Mutating a minibinder against a Deinococcus ABC transporter substrate-binding protein

The starting design was a 69-residue minibinder that sat strand to strand against an ABC transporter substrate-binding protein from Deinococcus. Every structure and binding outcome here was predicted, and none was measured.

Target sequence: MKKLLLTALLATLPAASAAGTLVFGANGDPISLESGNITDGISILVQRQIYDTLVDFKDGTTDLKPGLATSWKANADNTSWTFTLRQGVKFTDGTAMNADAIVFNLRRWWDKADPYGFRDQGRTFEIVGDLLGGYKGDASAVIKDIVKVNDTTVRVDLNKSSSVLPNVLAAGYFGIASPAAIKKDGAKYGTPASSPVGTGPFIFQSWQTGDRVTLKAN

Starting design: MFELRIETDPKKFPELLEKKFGIKIDKDKPIPDYPTLLIGGIPFRIKPPKDDDDDDEIYIGLIDEDDDD

The predicted pose of the binder on its target:
């Protein structure tokens, strides 16, 4: 009698708790889940689900729309771009997404001396070099400086006029990661030994090497 | 075979596929009629589910991959 009730309850609970899964089958693991570093399609597929960028593209177009920045404005000769940040945004680890977080990400990619760029451990951030002409101090570099104006505003100063800096930053290579997660994981960040953290719609759950990466809805 | 698995409410699959991956789901369109999706230069297609638990899973696999390989 009571066993029939428990059996019926157990039979319905598993069916009621089933979640839907979108599965992408591929021939291999991502190379890295660290933004700014890797361009292979599987890495970018996964990174786009975890991170948001400062600026985004409208669906299916190259027209810009807000990302973590709600607006952006160039000075008169396009040698400086100021980004106004969305307020009240948190990374999925609970830490604040603000100007400090944006500057942290941009500087670690651009400045070879940045302690969180881990250049002494083989990091290169080649996509920044390729798309932005080089790194801090390079003659060819587009970026001259990265300035926190206040808690919700970041300014990027340029060595060369560019009308397309927001377009470059909208590329899926430039996902904004939690500074706390990068500091915690150090040079392991983006590897299977780490837990990458963004603001995107999905939360990293696990990476079983050679098998799968699992994300859950935020 | 490697998998990216995204767990979410299956009622959100049409919106997710369209907005995040550019795939417009039409319940009357046969799976073979869906176009190739390029992700990072890698071709994918929607494929039949591997298992009978198909209502809760959408499978997107590599182009020209034989299911028997």
């Amino acid at each position: 009698m009571k066993k029939l009730l428990l059996t019926a309850l157990l039979a319905t609970l598993p069916a009621a708790s089933a979640a839907g899964t979108l599965v992408f089958g591929a021939n291999g693991d991502p190379i890295s889940l660290e933004s700014g570093n890797i361009t292979d399609g599987i890495s970018i597929l996964v990174q786009r689900q975890i991170y948001d960028t400062l600026v985004d593209f409208k669906d299916g177009t190259t027209d810009l729309k807000p990302g973590l920045a709600t607006s952006w404005k160039a000075n008169a000769d396009n040698t400086s771009w100021t980004f106004t940040l969305r307020q009240g945004v948190k990374f999925t680890d609970g830490t604040a997404m603000n100007a400090d977080a944006i500057v942290f990400n941009l500087r670690r990619w651009w400045d070879k001396a940045d302690p969180y760029g881990f250049r002494d451990q083989g990091r290169t951030f080649e996509i920044v070099g390729d798309l932005l002409g080089g790194y801090k101090g390079d003659a060819s570099a587009v970026i001259k400086d990265i300035v926190k104006v206040n808690d919700t505003t970041v300014r990027v100063d340029l060595n060369k006029s560019s009308s397309v800096l927001p377009n470059v930053l909208a590329a899926g290579y430039f996902g904004i990661a939690s500074p706390a997660a990068i500091k915690k994981d150090g040079a392991k960040y983006g590897t299977p030994a780490s837990s990458p953290v963004g603001t995107g719609p999905f939360i990293f759950q696990s990476w079983q090497t050679g098998d799968r990466v699992t994300l859950k809805a935020n | 075979m490697f998998e990216l698995r995204i767990e979410t409410d299956p009622k959100k699959f049409p919106e997710l596929l369209e907005k995040k991956f550019g795939i417009k789901i039409d319940k009357d369109k046969p799976i073979p009629d869906y176009p190739t999706l390029l992700i990072g230069g890698i071709p994918f297609r929607i494929k039949p589910p591997k298992d009978d638990d198909d209502d809760d899973e959408i499978y997107i696999g590599l182009i020209d991959e034989d299911d028997d390989d």

The binder's first strand ran between two target strands, making backbone hydrogen bonds along G20 to A26 on one side and D211 to A217 on the other. Its fourth strand paired with the opposite edge of the G20 to A26 stretch, while its helix covered target L22 and F24. Each round was compared with the best design so far, called the reference.

Round 1 changed I to L at position 58, and the variant was predicted to bind far less tightly than the starting design, which remained the reference. Binder I58 had paired with target T21 and V23 and rested against L22. The variant could not be placed reliably, perhaps because leucine lacks the beta branching that suits isoleucine to a strand.

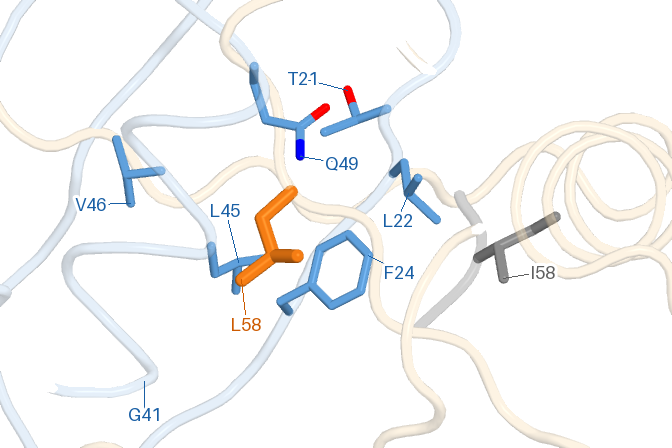
I to L at position 58, overlaid on the reference pose, with the old side chain gray, the new one orange and target residues including T21, L22 and F24 blue. In every panel, a dashed line is a polar contact in that particular model; the text follows the consensus of the predictions, so the two can differ.

Round 2 combined F to Q at position 2 with R to Q at position 5, which the model suggested greatly hindered recognition. Binder F2 had nestled against target G28 to P30 and D211 to V213, while R5 lay across target T21, V23 and R212. Losing aromatic packing may have mattered, but no dependable pose emerged and neither mutation was isolated. Both were dropped.

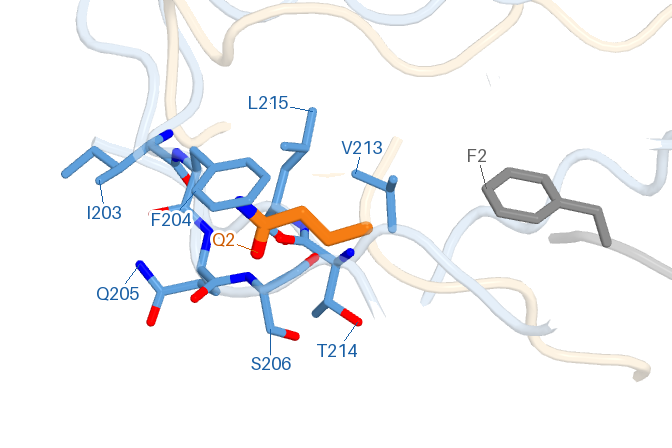
F to Q at position 2, overlaid on the reference pose, with target V213, T214 and L215.

Round 3, D to Y at position 56 with E to L at position 57, was computed to be affinity-reducing and was discarded. Binder D56 had made a backbone hydrogen bond with target T21, and E57 had touched target V23. Two acidic side chains became more hydrophobic, but their new contacts were uncertain.

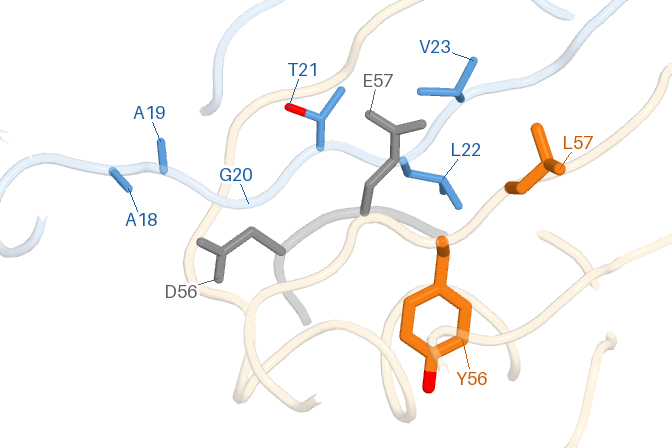
D to Y at position 56 and E to L at position 57, overlaid on the reference pose, with target A18 to V23.

In round 4, the predicted effect of F to K at position 13 with K to I at position 19 was to reduce binding sharply, so the reference stood. Binder F13 had covered target G20 to L22, whereas K19 only grazed target D59. A charge on that largely nonpolar patch was a plausible cause, though no trustworthy pose was available to check it.

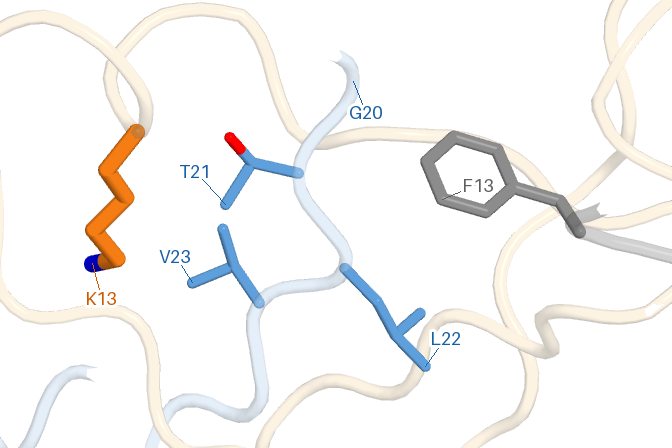
F to K at position 13, overlaid on the reference pose, with target G20 to V23.

Round 5 changed D to M at position 56, and this variant was expected to bind less tightly and was set aside. Its placement was unresolved, and the old backbone bond to target T21 did not explain a side-chain preference. Together with round 3, it hinted that this binder loop favored a small polar residue.

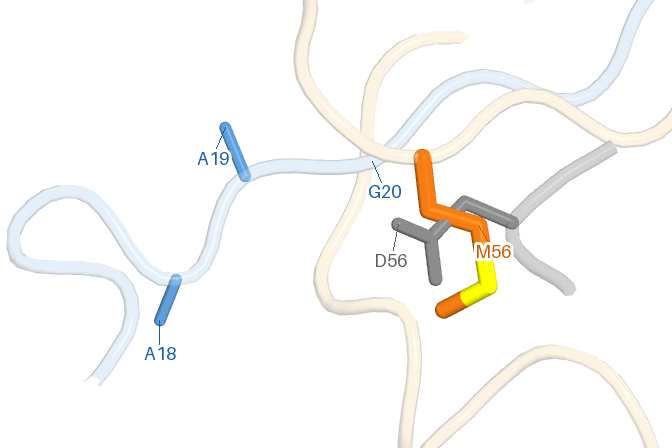
D to M at position 56, with target A18, A19 and G20.

Round 6 paired F to K at position 21 with I to V at position 42, and modelling suggested that recognition suffered. Binder F21 had pressed against target L22, F24 and Q49, and binder I42 against target G41 and I42. Either mutation could have thinned this hydrophobic cover, although the new arrangement was unclear. Neither was kept.

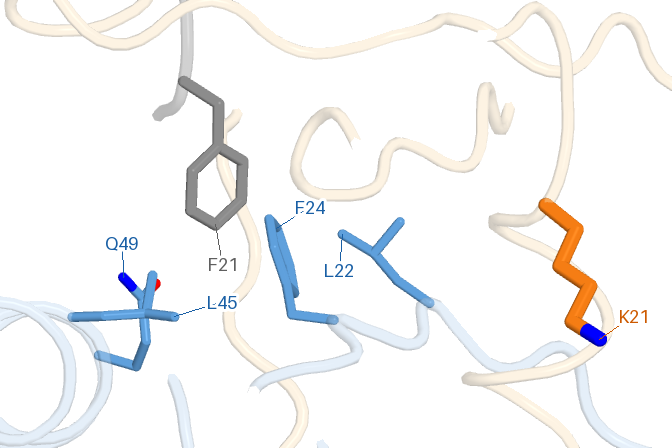
F to K at position 21, overlaid on the reference pose, with target L22, F24, L45 and Q49.

Round 7 introduced F to H at position 2, L to I at position 4, I to F at position 60 and L to Q at position 62. The set was predicted to be strongly affinity-reducing and was rejected. The original residues had flanked target L22 to N27 from both binder strands. Without a credible pose, the loss could not be traced to any one mutation.

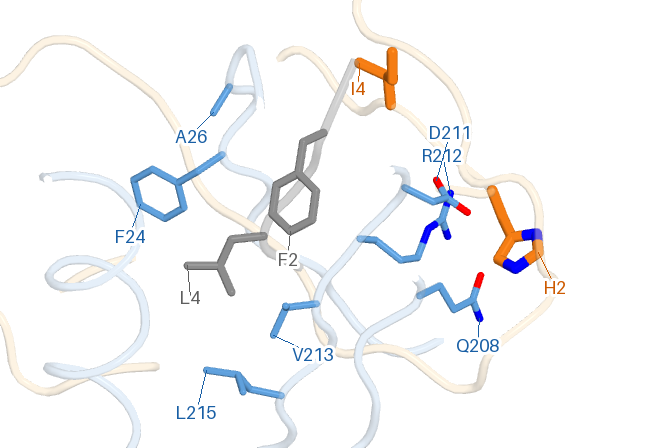
F to H at position 2 and L to I at position 4, overlaid on the reference pose, with target F24, A26, V213 and L215.

In round 8, what L to F at position 4 did to predicted binding was improve it, and the variant became the reference. Binder L4 had occupied a pocket lined by target F24, L45, V46, V213 and L215. Phenylalanine kept those contacts and reached target Q49, suggesting that the larger ring filled the space better. Nearby, binder I6 lost target Q49 and binder R5 gained target T214.

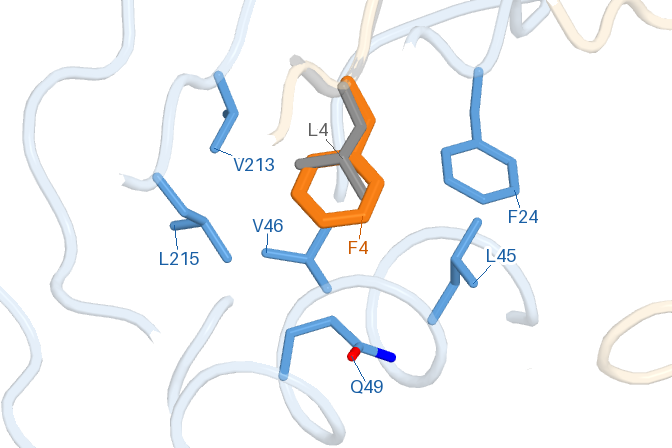
L to F at position 4, with target F24, L45, V46, Q49, V213 and L215.

Round 9 changed R to M at position 5, I to A at position 6, G to N at position 61 and L to A at position 62. The variant was predicted to bind far less tightly and was dropped. It had no reliable pose, but the alanines may have removed packing, from binder I6 against target L22 and F202, and from binder L62 against target A26 and N27.

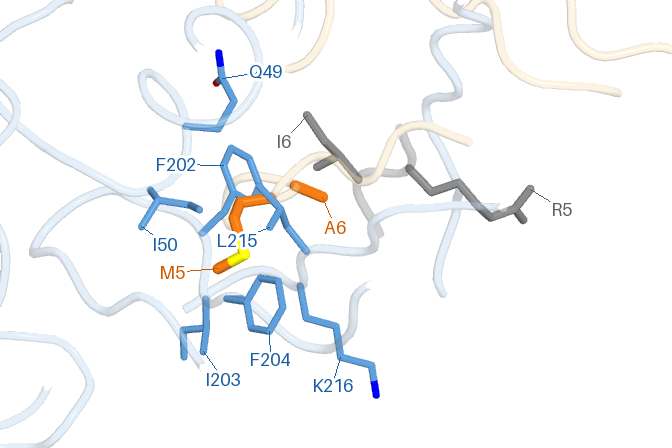
R to M at position 5 and I to A at position 6, overlaid on the reference pose, with target Q49, F202 and L215.

Round 10 tried E to M at position 3, which the model suggested severely hindered recognition. Binder E3 had formed a salt bridge with target R212, which neutral methionine could not replace. That was the likely cost, though the variant's position remained uncertain. Glutamate stayed.

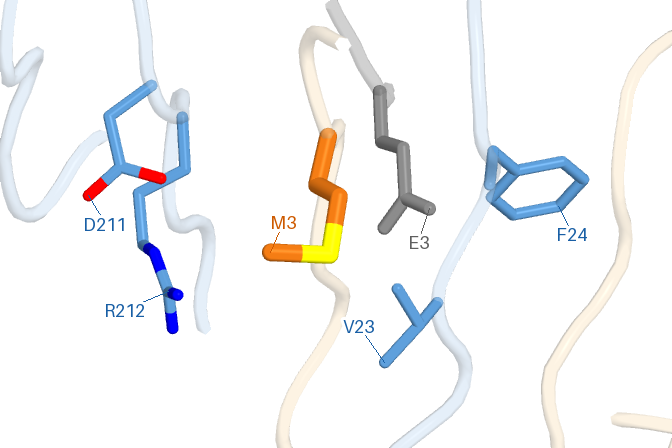
E to M at position 3, with target V23, D211 and R212.

Round 11, F to L at position 13 with I to L at position 42, was computed to be affinity-enhancing, and both mutations entered the reference. Binder L13 touched target A19 instead of G20 to L22, while L42 still met target G41 and I42. Elsewhere, binder I31 gained a backbone bond with target A11 and binder P10 reached target S17, though binder L16 lost target L22. Both mutations preserved hydrophobic character, but neither could be credited alone.

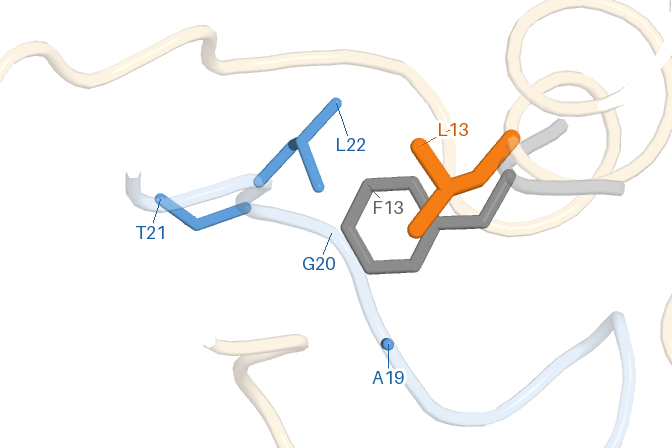
F to L at position 13, with the old binder overlaid on the new pose beside target A19 to L22.

In round 12, the expected effect of F to Y at position 21 with L to R at position 42 was to reduce binding greatly, and neither was retained. Binder Y21 kept the packing against target L22 and F24 and added a hydrogen bond to Q49, but binder R42 lost target I42 and merely brushed G41. The new bond apparently could not offset lost packing or the cost of polar groups at a greasy surface.

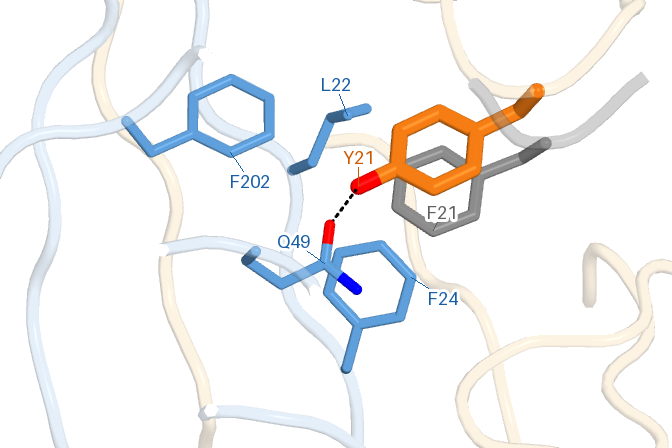
F to Y at position 21, with target L22, F24, Q49 and F202.

Round 13 changed F to L at position 44, giving a variant modelled as binding much less tightly. In the reference, which stood, binder F44 leaned on target F24 and L45. No convincing pose was found, but leucine may have been too small to replace the ring.

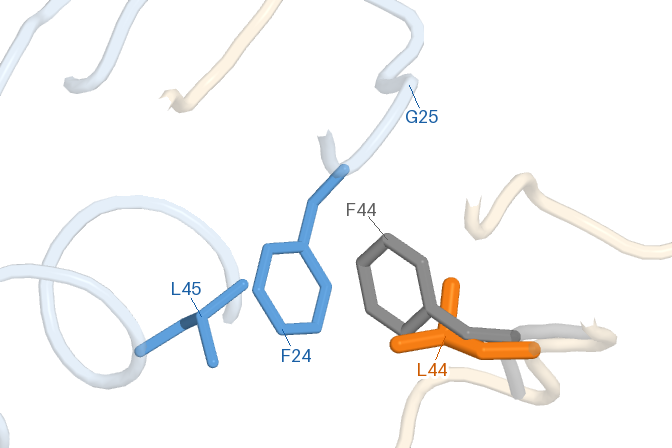
F to L at position 44, with target F24, G25 and L45.

Round 14 tried T to L at position 8, and the model suggested that recognition was about unchanged. Both residues bonded to target G20 through the backbone, which probably made the side chain unimportant. The reference kept threonine.

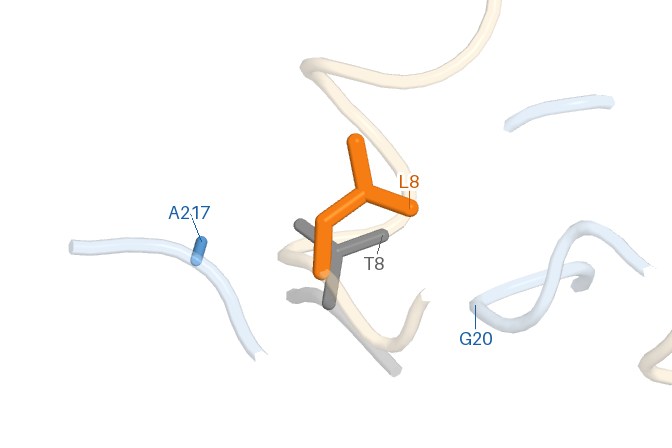
T to L at position 8, with target G20 and A217.

Round 15, I to F at position 60, was predicted to be affinity-neutral and was not adopted. Binder F60 preserved the backbone bonds to target V23 and G25 and the contact with F24, but lost L22. Binder P49 gained target P14 as binder P10 lost target S17, so the changes may have balanced out.

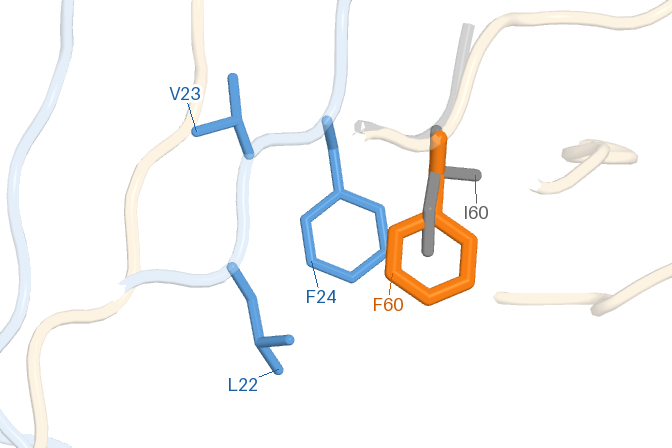
I to F at position 60, with target L22, V23 and F24.

In round 16, what L to Q at position 62 did to computed binding was improve it, and the mutation was carried forward. Binder Q62 gave up packing against target A26, kept the contacts with G25 and N27, and added a hydrogen bond to the N27 backbone. An amide seemed to suit this target loop better than a hydrocarbon did.

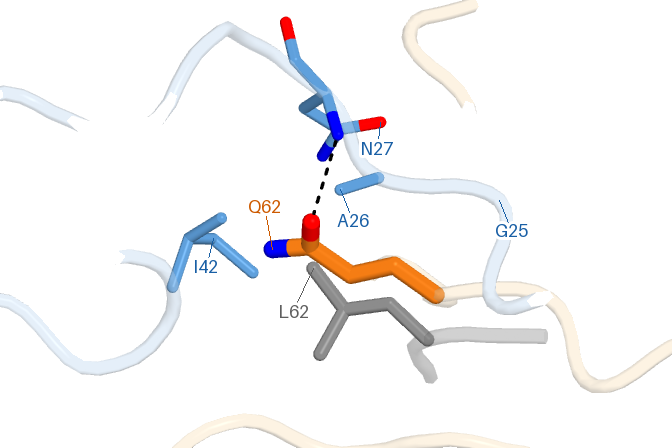
L to Q at position 62, with target G25, A26 and N27.

Round 17 combined T to L at position 8, P to V at position 10, K to D at position 11 and K to P at position 27. The variant was predicted to bind more tightly and became the reference. Binder P10 had rested against target S17, A19 and G20, whereas V10 met A18 and G20 and formed a backbone hydrogen bond with A18, perhaps using the amide hydrogen that proline lacks. Binder L8 kept its bond to target G20, positions 11 and 27 still only skimmed the target, and binder L13 traded target A19 for L6 and L22. The gain belonged to the whole set.

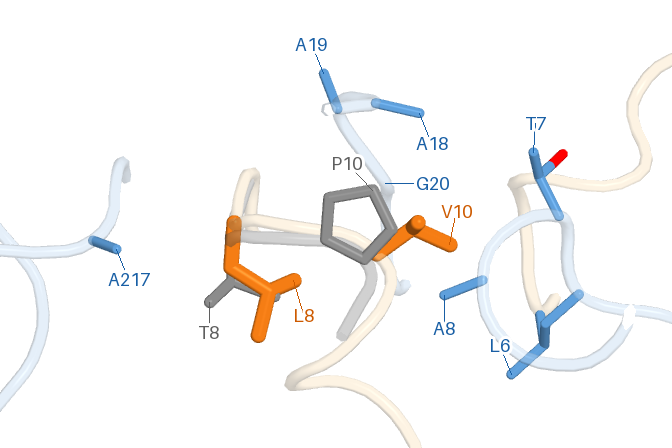
P to V at position 10 and T to L at position 8, with the old binder overlaid on the new pose beside target A18, A19 and G20.

This was the best design overall, with a confidently modelled interface and far better predicted binding than the start. It carried F4, L8, V10, D11, L13, P27, L42 and Q62.

Final design: MFEFRIELDVDKLPELLEKKFGIKIDPDKPIPDYPTLLIGGLPFRIKPPKDDDDDDEIYIGQIDEDDDD

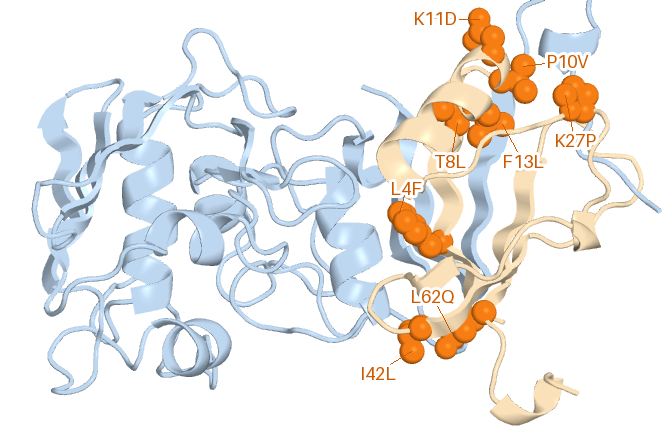
The whole final complex, with the target pale blue, the binder pale orange and side chains that differ from the start as orange spheres.

For this target, the predictions favored a binder whose strands paired with both edges of target G20 to A26, with hydrophobic side chains enclosing target L22 and F24. On the binder, single mutations supported phenylalanine at positions 4 and 44, isoleucine at 58, glutamate at 3 opposite target R212, and glutamine at 62 beside target N27. Combined mutations pointed less directly to phenylalanine at 2 and 21, isoleucine at 6, valine at 10 and leucine at 13 and 42. Position 8 tolerated leucine, and position 60 phenylalanine. The predictions disfavored removing the salt bridge, shrinking the ring at 44 or making position 56 hydrophobic, and, more tentatively, placing polar or charged groups at positions 2, 13, 21 and 42.